The target is a transcription regulator from Alphaproteobacteria that contains an AsnC/Lrp ligand binding domain.

Target sequence: MTNGLHRHGAFDHYAAQTTLQEISMKPIFVQLQCAPGKTYDVADAIYQTELVSELYSTSGDYDLLLKVYIEEGQDIGKFINDNIANIPGIVRSLTTLTFKAF

Starting nanobody, numbered sequentially along the chain: EVQLVESGGGVVQPGGSLRLSCAASGFIFKNYAMYWYRQAAGIERELIAAITLFGTTRYVDSVKGRFTISRDNSENTMYLQMNSLRAEDTGLYYCARNILPGGPASANEEYLSWGQGTLVTVSS

Co-folded model of the target and the binder:
């Protein structure tokens, strides 16, 4: 059927993904409410920072959803203040921490 | 335009050392986690080392203690110091970043931006 070396290529795609999970980078999610007419300006400014992995416009009480990878133990509040909160057009933000990816 | 250019590969005897460089341009290098992958003939690329934008390093078991990843954000360059090289380390070495800022390494090559690779040959 197979020899053991052939079955998994570079020894295991699943093991490589498990090793990535051992790197202490965890996603957090930030929702932004933007001033009227400012959502795309804010989104562009966030995009240009290259600090946000995924950026979506959303319906509901908030206008933008950001996925940000941050290292365990980092001061999340300071990171957001230094890199996000200074962007003109943001009315408020909500940061959601995560504990486990399934 | 994103560019990743690996250099420093060559032919070396078992037990020898090499230092690889990855010169980056076209993006804000300091804001990205960076990765080294390698590919031996007939095998898919494998992650071997990672360095986060915060400077934290990780290694797969097969290179731990022998390889050291580092970065110099002022020069937009990542390095891989390879010591105690073995025949099984022979392969094409790639630096990579996720196409998304801060994104993780991935077995799915569509999610990564790659350099051209630099060849490391360890032979007696």
């Amino acid at each position: 059927m197979t020899n053991g070396l052939h079955r998994h290529g570079a020894f295991d795609h699943y093991a490589a993904q498990t090793t990535l999970q051992e790197i202490s980078m965890k996603p957090i999610f930030v929702q932004l409410q933007c001033a009227p007419g400012k959502t795309y300006d804010v989104a562009d400014a966030i995009y240009q920072t290259e600090l946000v992995s995924e950026l979506y416009s959303t319906s509901g009480d908030y206008d933008l959803l950001l996925k940000v990878y941050i290292e365990e133990g980092q001061d999340i509040g300071k990171f957001i203040n230094d890199n996000i909160a200074n962007i003109p057009g943001i009315v408020r933000s909500l940061t959601t921490l995560t504990f486990k990816a399934f | 335009e994103v560019q990743l250019v690996e250099s420093g590969g060559g032919v070396v005897q078992p037990g020898g050392s090499l230092r690889l460089s990855c010169a980056a341009s076209g993006f804000i290098f300091k804001n990205y986690a960076m990765y080294w992958y390698r590919q031996a003939a007939g095998i898919e690329r494998e992650l071997i080392a990672a360095i986060t934008l915060f400077g934290t390093t990780r290694y797969v078991d097969s290179v731990k203690g022998r390889f050291t990843i580092s970065r110099d954000n002022s020069e937009n360059t990542m390095y891989l110091q390879m010591n105690s090289l073995r025949a099984e380390d022979t392969g094409l070495y790639y630096c990579a970043r996720n196409i998304l800022p801060g994104g993780p390494a991935s077995a799915n090559e569509e999610y990564l931006s790659w350099g051209q690779g630099t060849l490391v040959t360890v032979s007696s």

Every structure and every effect on binding described here is computed rather than measured.

Round 1 makes three swaps in the nanobody: Arg58Ile in CDR2, and Pro104Phe and Ser106Trp in CDR3. Arg58 rests on target Ile23 and hydrogen-bonds to target Ser24 and the Glu22 backbone. Pro104 lies against target Tyr69, and Ser106 has no steady partner. The variant scores below the starting design, which remains the parent sequence. Ile58 and Phe104 preserve the packing and Trp106 grazes target Ile23, but the arginine's hydrogen bonds are gone. The binder also shifts, losing contacts at Ile28, Ala50 and Thr52, so the cost may be spread across the interface.

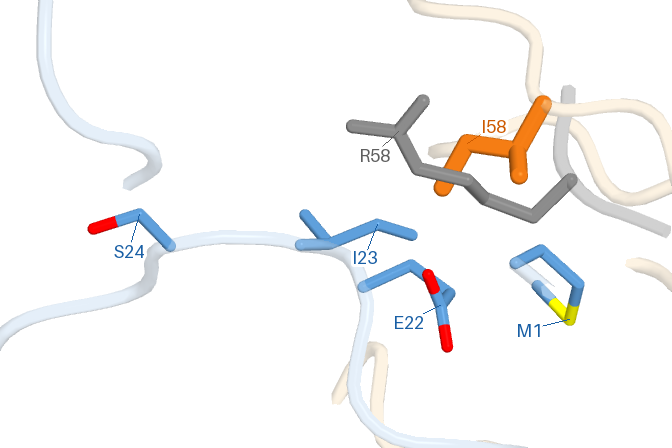
Arg58Ile with target Glu22, Ile23 and Ser24; the old side chain is gray, the new one orange and the target residues blue. Dashes in these pictures mark polar contacts in a single prediction; the description keeps to bonds found in a majority of the models.

Round 2 combines Asn31Thr, Thr52His and Gly102Glu, one in each CDR. Asn31 hydrogen-bonds to the backbone of target Thr49 and leans on Leu51. Thr52 bonds to target Glu71 and touches Met25, while Gly102 brushes target Met25 and Tyr69. Predicted affinity falls sharply. The variant cannot be placed reliably on the target, so its contacts are unknown. Disturbing two short hydrogen-bonding side chains at once is a plausible cause.

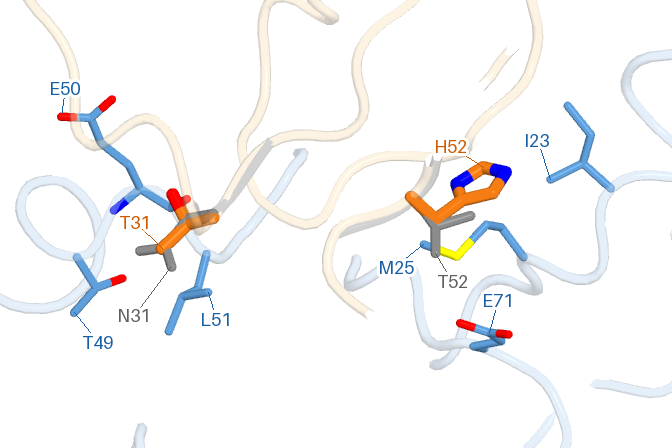
Thr52His and Asn31Thr, laid onto the parent pose, with target Met25, Thr49, Leu51 and Glu71.

Round 3 changes CDR3 with Asn98Gln and Pro101Met. Asn98 makes no lasting contact, whereas Pro101 sits against the target loop of Glu50, Leu51 and Val52. The pair is predicted to be advantageous, and this variant becomes the parent sequence. Gln98 still has no steady partner, but Met101 contacts target Tyr47 as well as Glu50. As the pose adjusts, binder Arg58 gains target Gln21 and gives up its bond to Glu22, and binder Ala50 and Thr52 lose some packing. Methionine's longer reach may help, although an indirect effect of Gln98 on the loop is also possible.

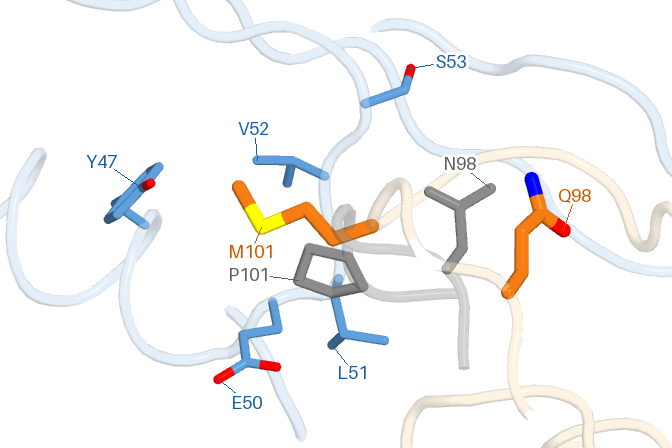
Pro101Met and Asn98Gln with target Tyr47, Glu50, Leu51 and Val52.

Round 4 brings Tyr32Arg and Ala33Pro to CDR1, along with the reversal Met101Pro. Tyr32 packs against target Glu50 and hydrogen-bonds to it, Ala33 has no steady contact, and Met101 spans target Tyr47 and Glu50. Predicted affinity rises, and all three swaps join Gln98 in the parent sequence. Arg32 forms a salt bridge with target Glu50, Pro101 rests on the same glutamate, and Pro33 finds no partner. Replacing a neutral hydrogen bond with a charge pair is the likeliest source of the gain, though Pro33 might also stiffen the loop. The methionine from round 3 is evidently dispensable in this setting.

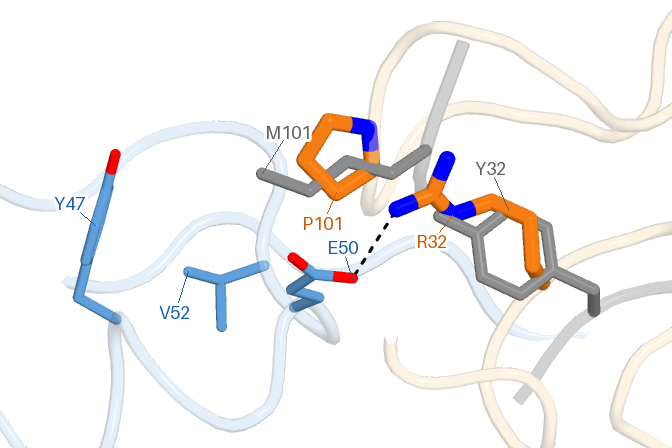
Met101Pro and Tyr32Arg with target Tyr47, Glu50 and Val52.

Round 5 pairs Phe54Val with Pro101Leu. Phe54, in CDR2, fits against target Ile70, Glu71, Gln74 and Phe79, and Pro101 covers target Glu50. The swaps are predicted to destabilize the complex severely. Val54 only skims target Glu71 and Gln74, and Leu101 sits loosely by target Glu50, Val52 and Ser53. The binder shifts, bringing its Ile28 onto target Thr49 and taking its Arg58 off target Leu20. Valine is probably too short to cover the patch that the ring occupied, though the leucine may share the blame.

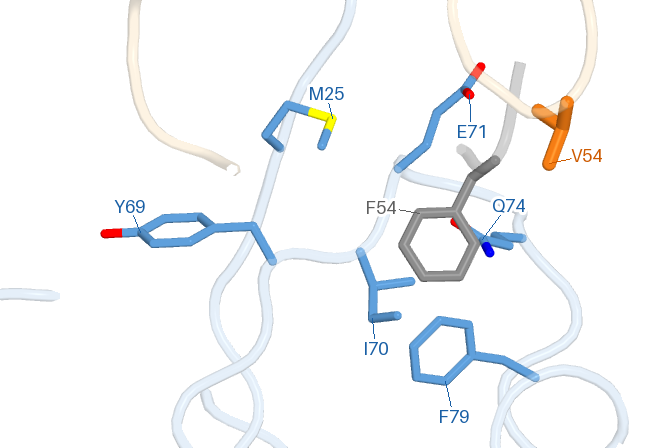
Phe54Val with target Ile70, Glu71, Gln74 and Phe79.

Round 6 tries Ile28Arg and Arg58Phe. Ile28, in CDR1, touches target Glu50 and bonds to it through its own backbone. Arg58 by now lies along target Leu20, Gln21 and Ile23. This variant scores below the parent sequence. Arg28 retains both Glu50 contacts and adds a hydrogen bond to the backbone of target Gln48. Phe58 settles on target Thr19, Leu20 and Glu22, and in the shifted pose the binder's framework Val60 leaves Leu20. As in round 1, a hydrophobic residue at 58 accompanies a displaced binder, suggesting that flexible, polar-tipped arginine suits this target loop better.

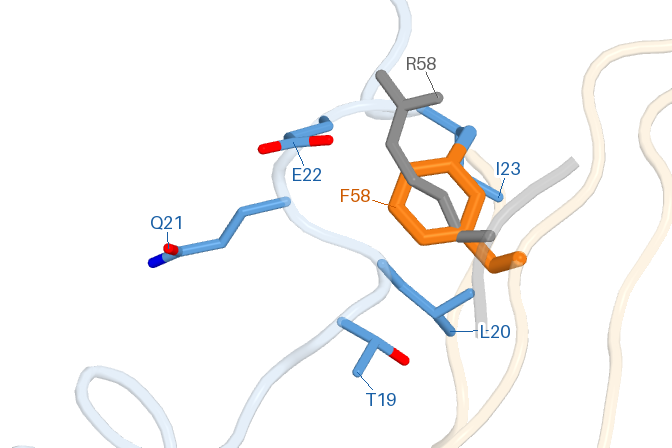
Arg58Phe with the target stretch from Thr19 to Ile23.

In round 7 the swaps are Phe27Ile and Leu53Phe. Both original residues are peripheral: Phe27 just reaches target Glu50, and Leu53 lightly meets target Met25 and Leu51. Predicted affinity falls steeply. Ile27 remains marginal, while Phe53 gains packing against target Leu51 and Phe79, and binder Arg58 loses target Leu20. These contacts do not explain so large a drop. Phe27 may support the shape of CDR1, or a second ring beside Phe54 may strain CDR2.

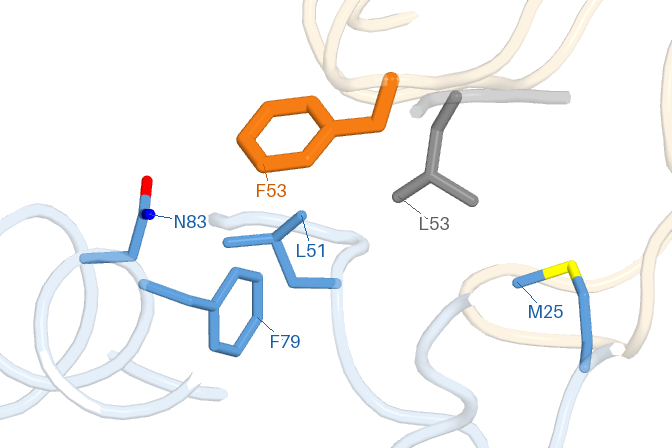
Leu53Phe with target Met25, Leu51, Phe79 and Asn83.

Round 8 introduces Phe54Trp and Pro104Gly, changing the ring on the target's Ile70 and Phe79 patch and the proline on target Tyr69. The combination is predicted to be highly damaging. Trp54 keeps all of the phenylalanine's partners and adds target Met25, but Gly104 has only faint contact with Met25 and Tyr69. Glycine removes both the proline's packing surface and its backbone restraint, which could account for the loss. Whether tryptophan alone would be tolerated stays open.

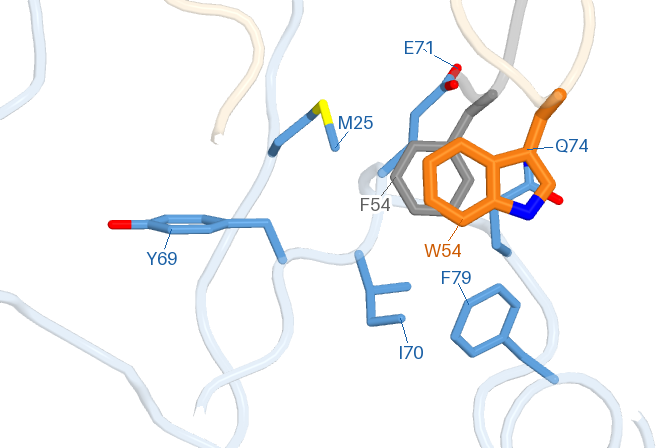
Phe54Trp with target Met25, Ile70, Glu71, Gln74 and Phe79.

Round 9 replaces both CDR3 prolines through Pro101Asn and Pro104Gly. They rest on target Glu50 and Tyr69, respectively. The result scores below the parent sequence. Asn101 maintains the packing against Glu50, Gly104 loses Tyr69, and binder Ala105 comes onto target Ile23. The missing contact between proline and aromatic ring is the more visible defect, and the new alanine contact apparently does not make up for it.

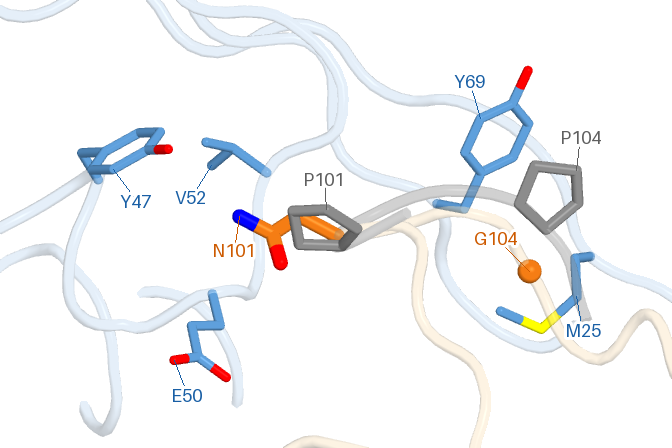
Pro101Asn and Pro104Gly with target Met25, Glu50 and Tyr69.

Round 10 alters neighbors, with Pro104Ala and Ala105Ser. Pro104 is the partner of target Tyr69, and Ala105 lies at the edge of target Met25. A large fall in predicted affinity follows. Ser105 gains a hydrogen bond to the backbone of target Ile23 and firmer contact with Met25, yet Ala104 scarcely reaches Tyr69. A methyl group seems a poor substitute for the proline ring, even with extra contacts next door.

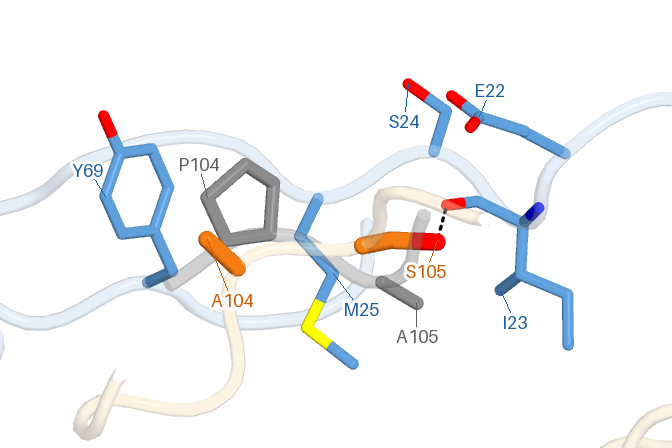
Ala105Ser and Pro104Ala with target Ile23, Met25 and Tyr69.

Round 11 couples Gly102Leu with Pro104Gly. Gly102 passes lightly over target Glu50 through Ser53 and over Tyr69, where Pro104 packs. The variant scores far below the parent sequence. Leu102 merely brushes target Met25 and Tyr69, Gly104 is off the tyrosine, and the binder shifts so that its Pro101 moves from target Glu50 to Val52. Moving the glycine probably changes how CDR3 turns, and the added bulk finds no firm place to pack.

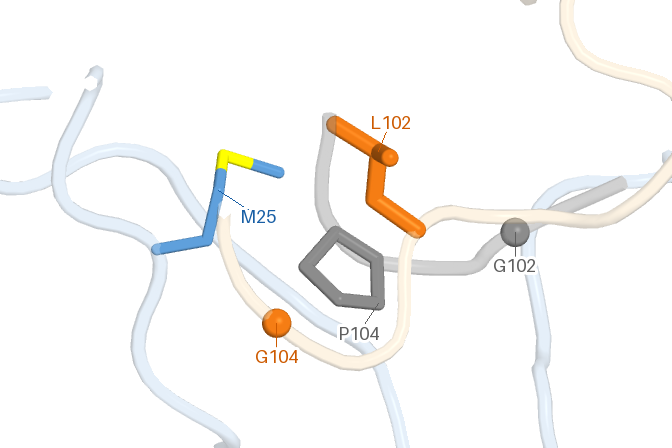
Gly102Leu and Pro104Gly with target Met25, the parent binder laid onto the new pose.

Round 12 puts Pro104Gly together with Asn108Ser. Of the two original CDR3 residues, only Pro104 has a steady target partner, Tyr69. These swaps are predicted to destabilize the complex greatly. Gly104 grazes target Met25 and Tyr69, binder Ala105 again picks up target Ile23, and Ser108 makes no lasting contact. With the companion swap outside the interface, this is the strongest hint that Pro104 itself matters, although an effect of Ser108 on loop shape cannot be excluded.

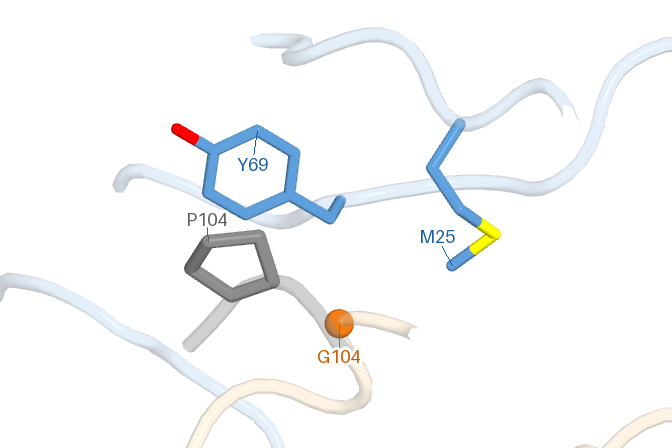
Pro104Gly with target Met25 and Tyr69.

Round 13 tests Arg32Asn and Glu110Tyr. Arg32 holds the salt bridge to target Glu50, while Glu110, in CDR3, has no regular contact. Predicted affinity falls a long way. The binder adopts a different pose, in which Asn32 offers Glu50 a neutral hydrogen bond and Tyr110 loosely meets target Asp12, His13, Ala16, Gln17 and Ser53. The result agrees with round 4 in pointing to the value of the charge pair, but the tyrosine may also contribute to the reorientation.

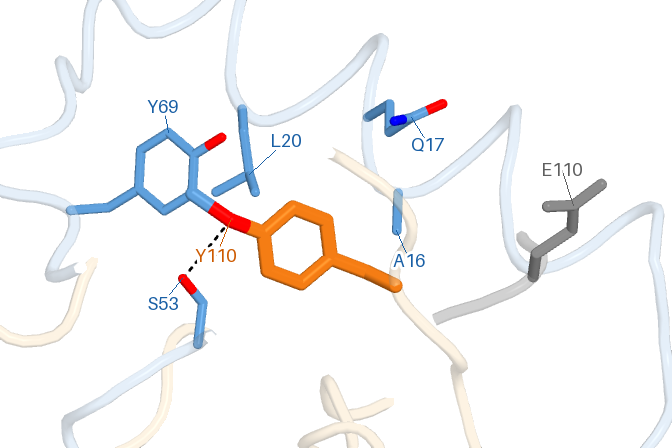
Glu110Tyr with target Ala16, Gln17 and Ser53, the parent binder laid onto the new pose.

Round 14 applies Ile28His and Glu110Trp. Ile28 engages target Glu50 by packing and a backbone hydrogen bond, and Glu110 has no steady partner. The pair is predicted to be very damaging. His28 keeps those contacts, adds packing against target Thr49 and bonds to the Gln48 backbone. Trp110 only skims target Leu5 and Phe11, and the pose shifts. The local gains do not explain the outcome, but both aromatic swaps at 110 coincide with a moved binder, so a large ring there may disturb CDR3.

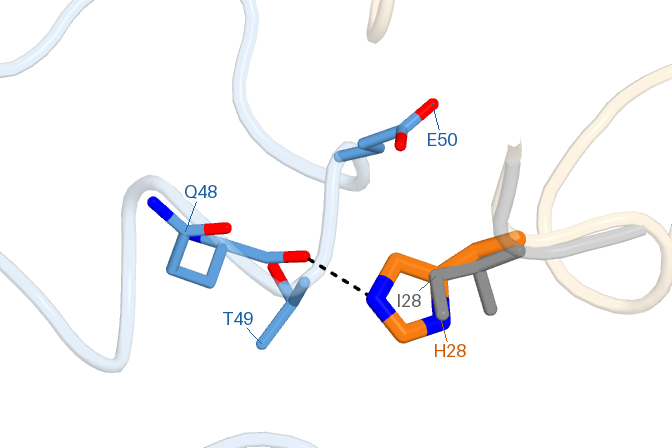
Ile28His with target Gln48, Thr49 and Glu50, the parent binder laid onto the new pose.

Round 15 makes Asn31Asp, Phe54Leu and Tyr59Arg. Asn31 bonds to the backbone of target Thr49 and touches Leu51, Phe54 covers the patch around target Ile70 and Phe79, and Tyr59 brushes target Leu20. The variant scores far below the parent sequence, and no dependable pose emerges. Aspartate lacks asparagine's hydrogen-bond donor and would put negative charge near target Glu50, while leucine offers less flat surface than phenylalanine. Either could contribute.

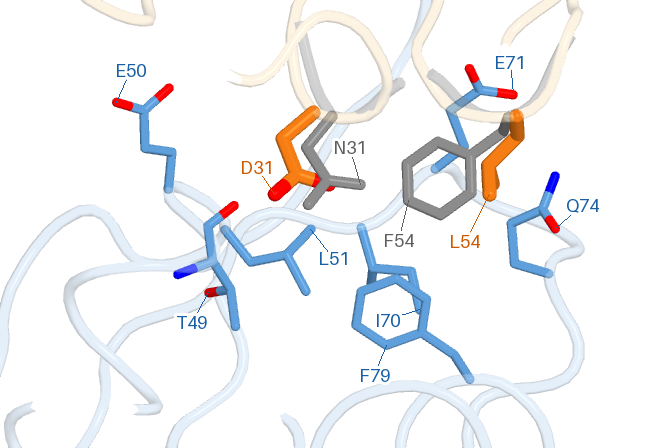
Phe54Leu and Asn31Asp, laid onto the parent pose, with target Thr49, Glu50, Leu51, Ile70 and Phe79.

Round 16 combines Phe27Gln, Thr52His and Ala105Val. Thr52 now packs against target Ile23 and Glu71 and hydrogen-bonds to the latter. Phe27 and Ala105 lightly touch target Glu50 and Met25, respectively. Predicted affinity falls heavily, and the binder's placement is too uncertain to read contacts from. Both variants carrying His52 behave this way, which suggests that the ring does not fit the threonine's space, though neither isolates that swap.

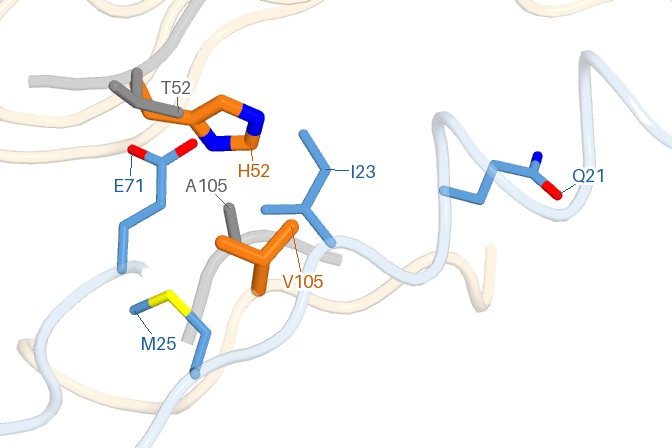
Thr52His and Ala105Val with target Ile23, Met25 and Glu71.

The best design overall is the parent sequence from round 4, which differs from the start by Tyr32Arg, Ala33Pro and Asn98Gln. It scores far above the starting nanobody, and its interface is predicted with confidence.

Final sequence: EVQLVESGGGVVQPGGSLRLSCAASGFIFKNRPMYWYRQAAGIERELIAAITLFGTTRYVDSVKGRFTISRDNSENTMYLQMNSLRAEDTGLYYCARQILPGGPASANEEYLSWGQGTLVTVSS

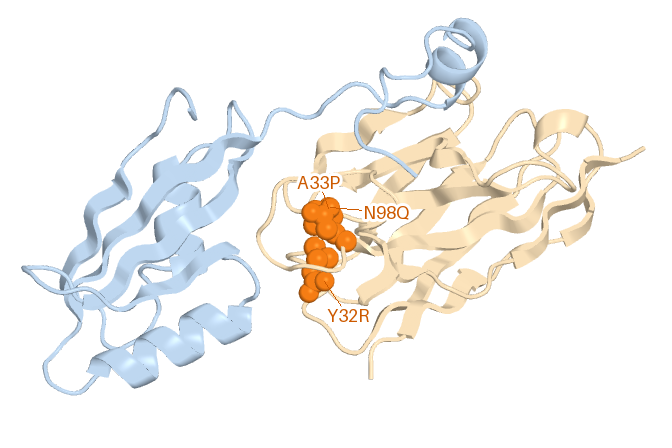
The whole final complex, with the target pale blue, the binder pale orange and the side chains that differ from the start as orange spheres.

The predictions favor a binder that surrounds target Glu50, with a positively charged arginine at 32, a backbone hydrogen bond and packing from Ile28, and further packing from position 101, where both proline and methionine appear in improved designs. They favor short, neutral hydrogen-bonding side chains elsewhere: Asn31 for the target's Thr49 backbone, and Thr52 and Thr56 for target Glu71. The main nonpolar contacts are a phenylalanine at 54 against target Ile70 and Phe79, and a proline at 104 against target Tyr69. Along the target loop from Leu20 to Ile23, arginine is preferred at 58, with framework Leu47 and Val60 supporting Leu20.

The predictions disfavor smaller aliphatic residues at 54, glycine or alanine at 104, histidine at 52, hydrophobic replacements at 58, bulk at 102 and aromatic rings at 110. Because every round changes several residues, these preferences are inferences, best supported at 104. Extra contacts at 28, 53 or 105 appear only in variants that score below their parent, so the predictions favor preserving the established contacts over adding new ones at the rim.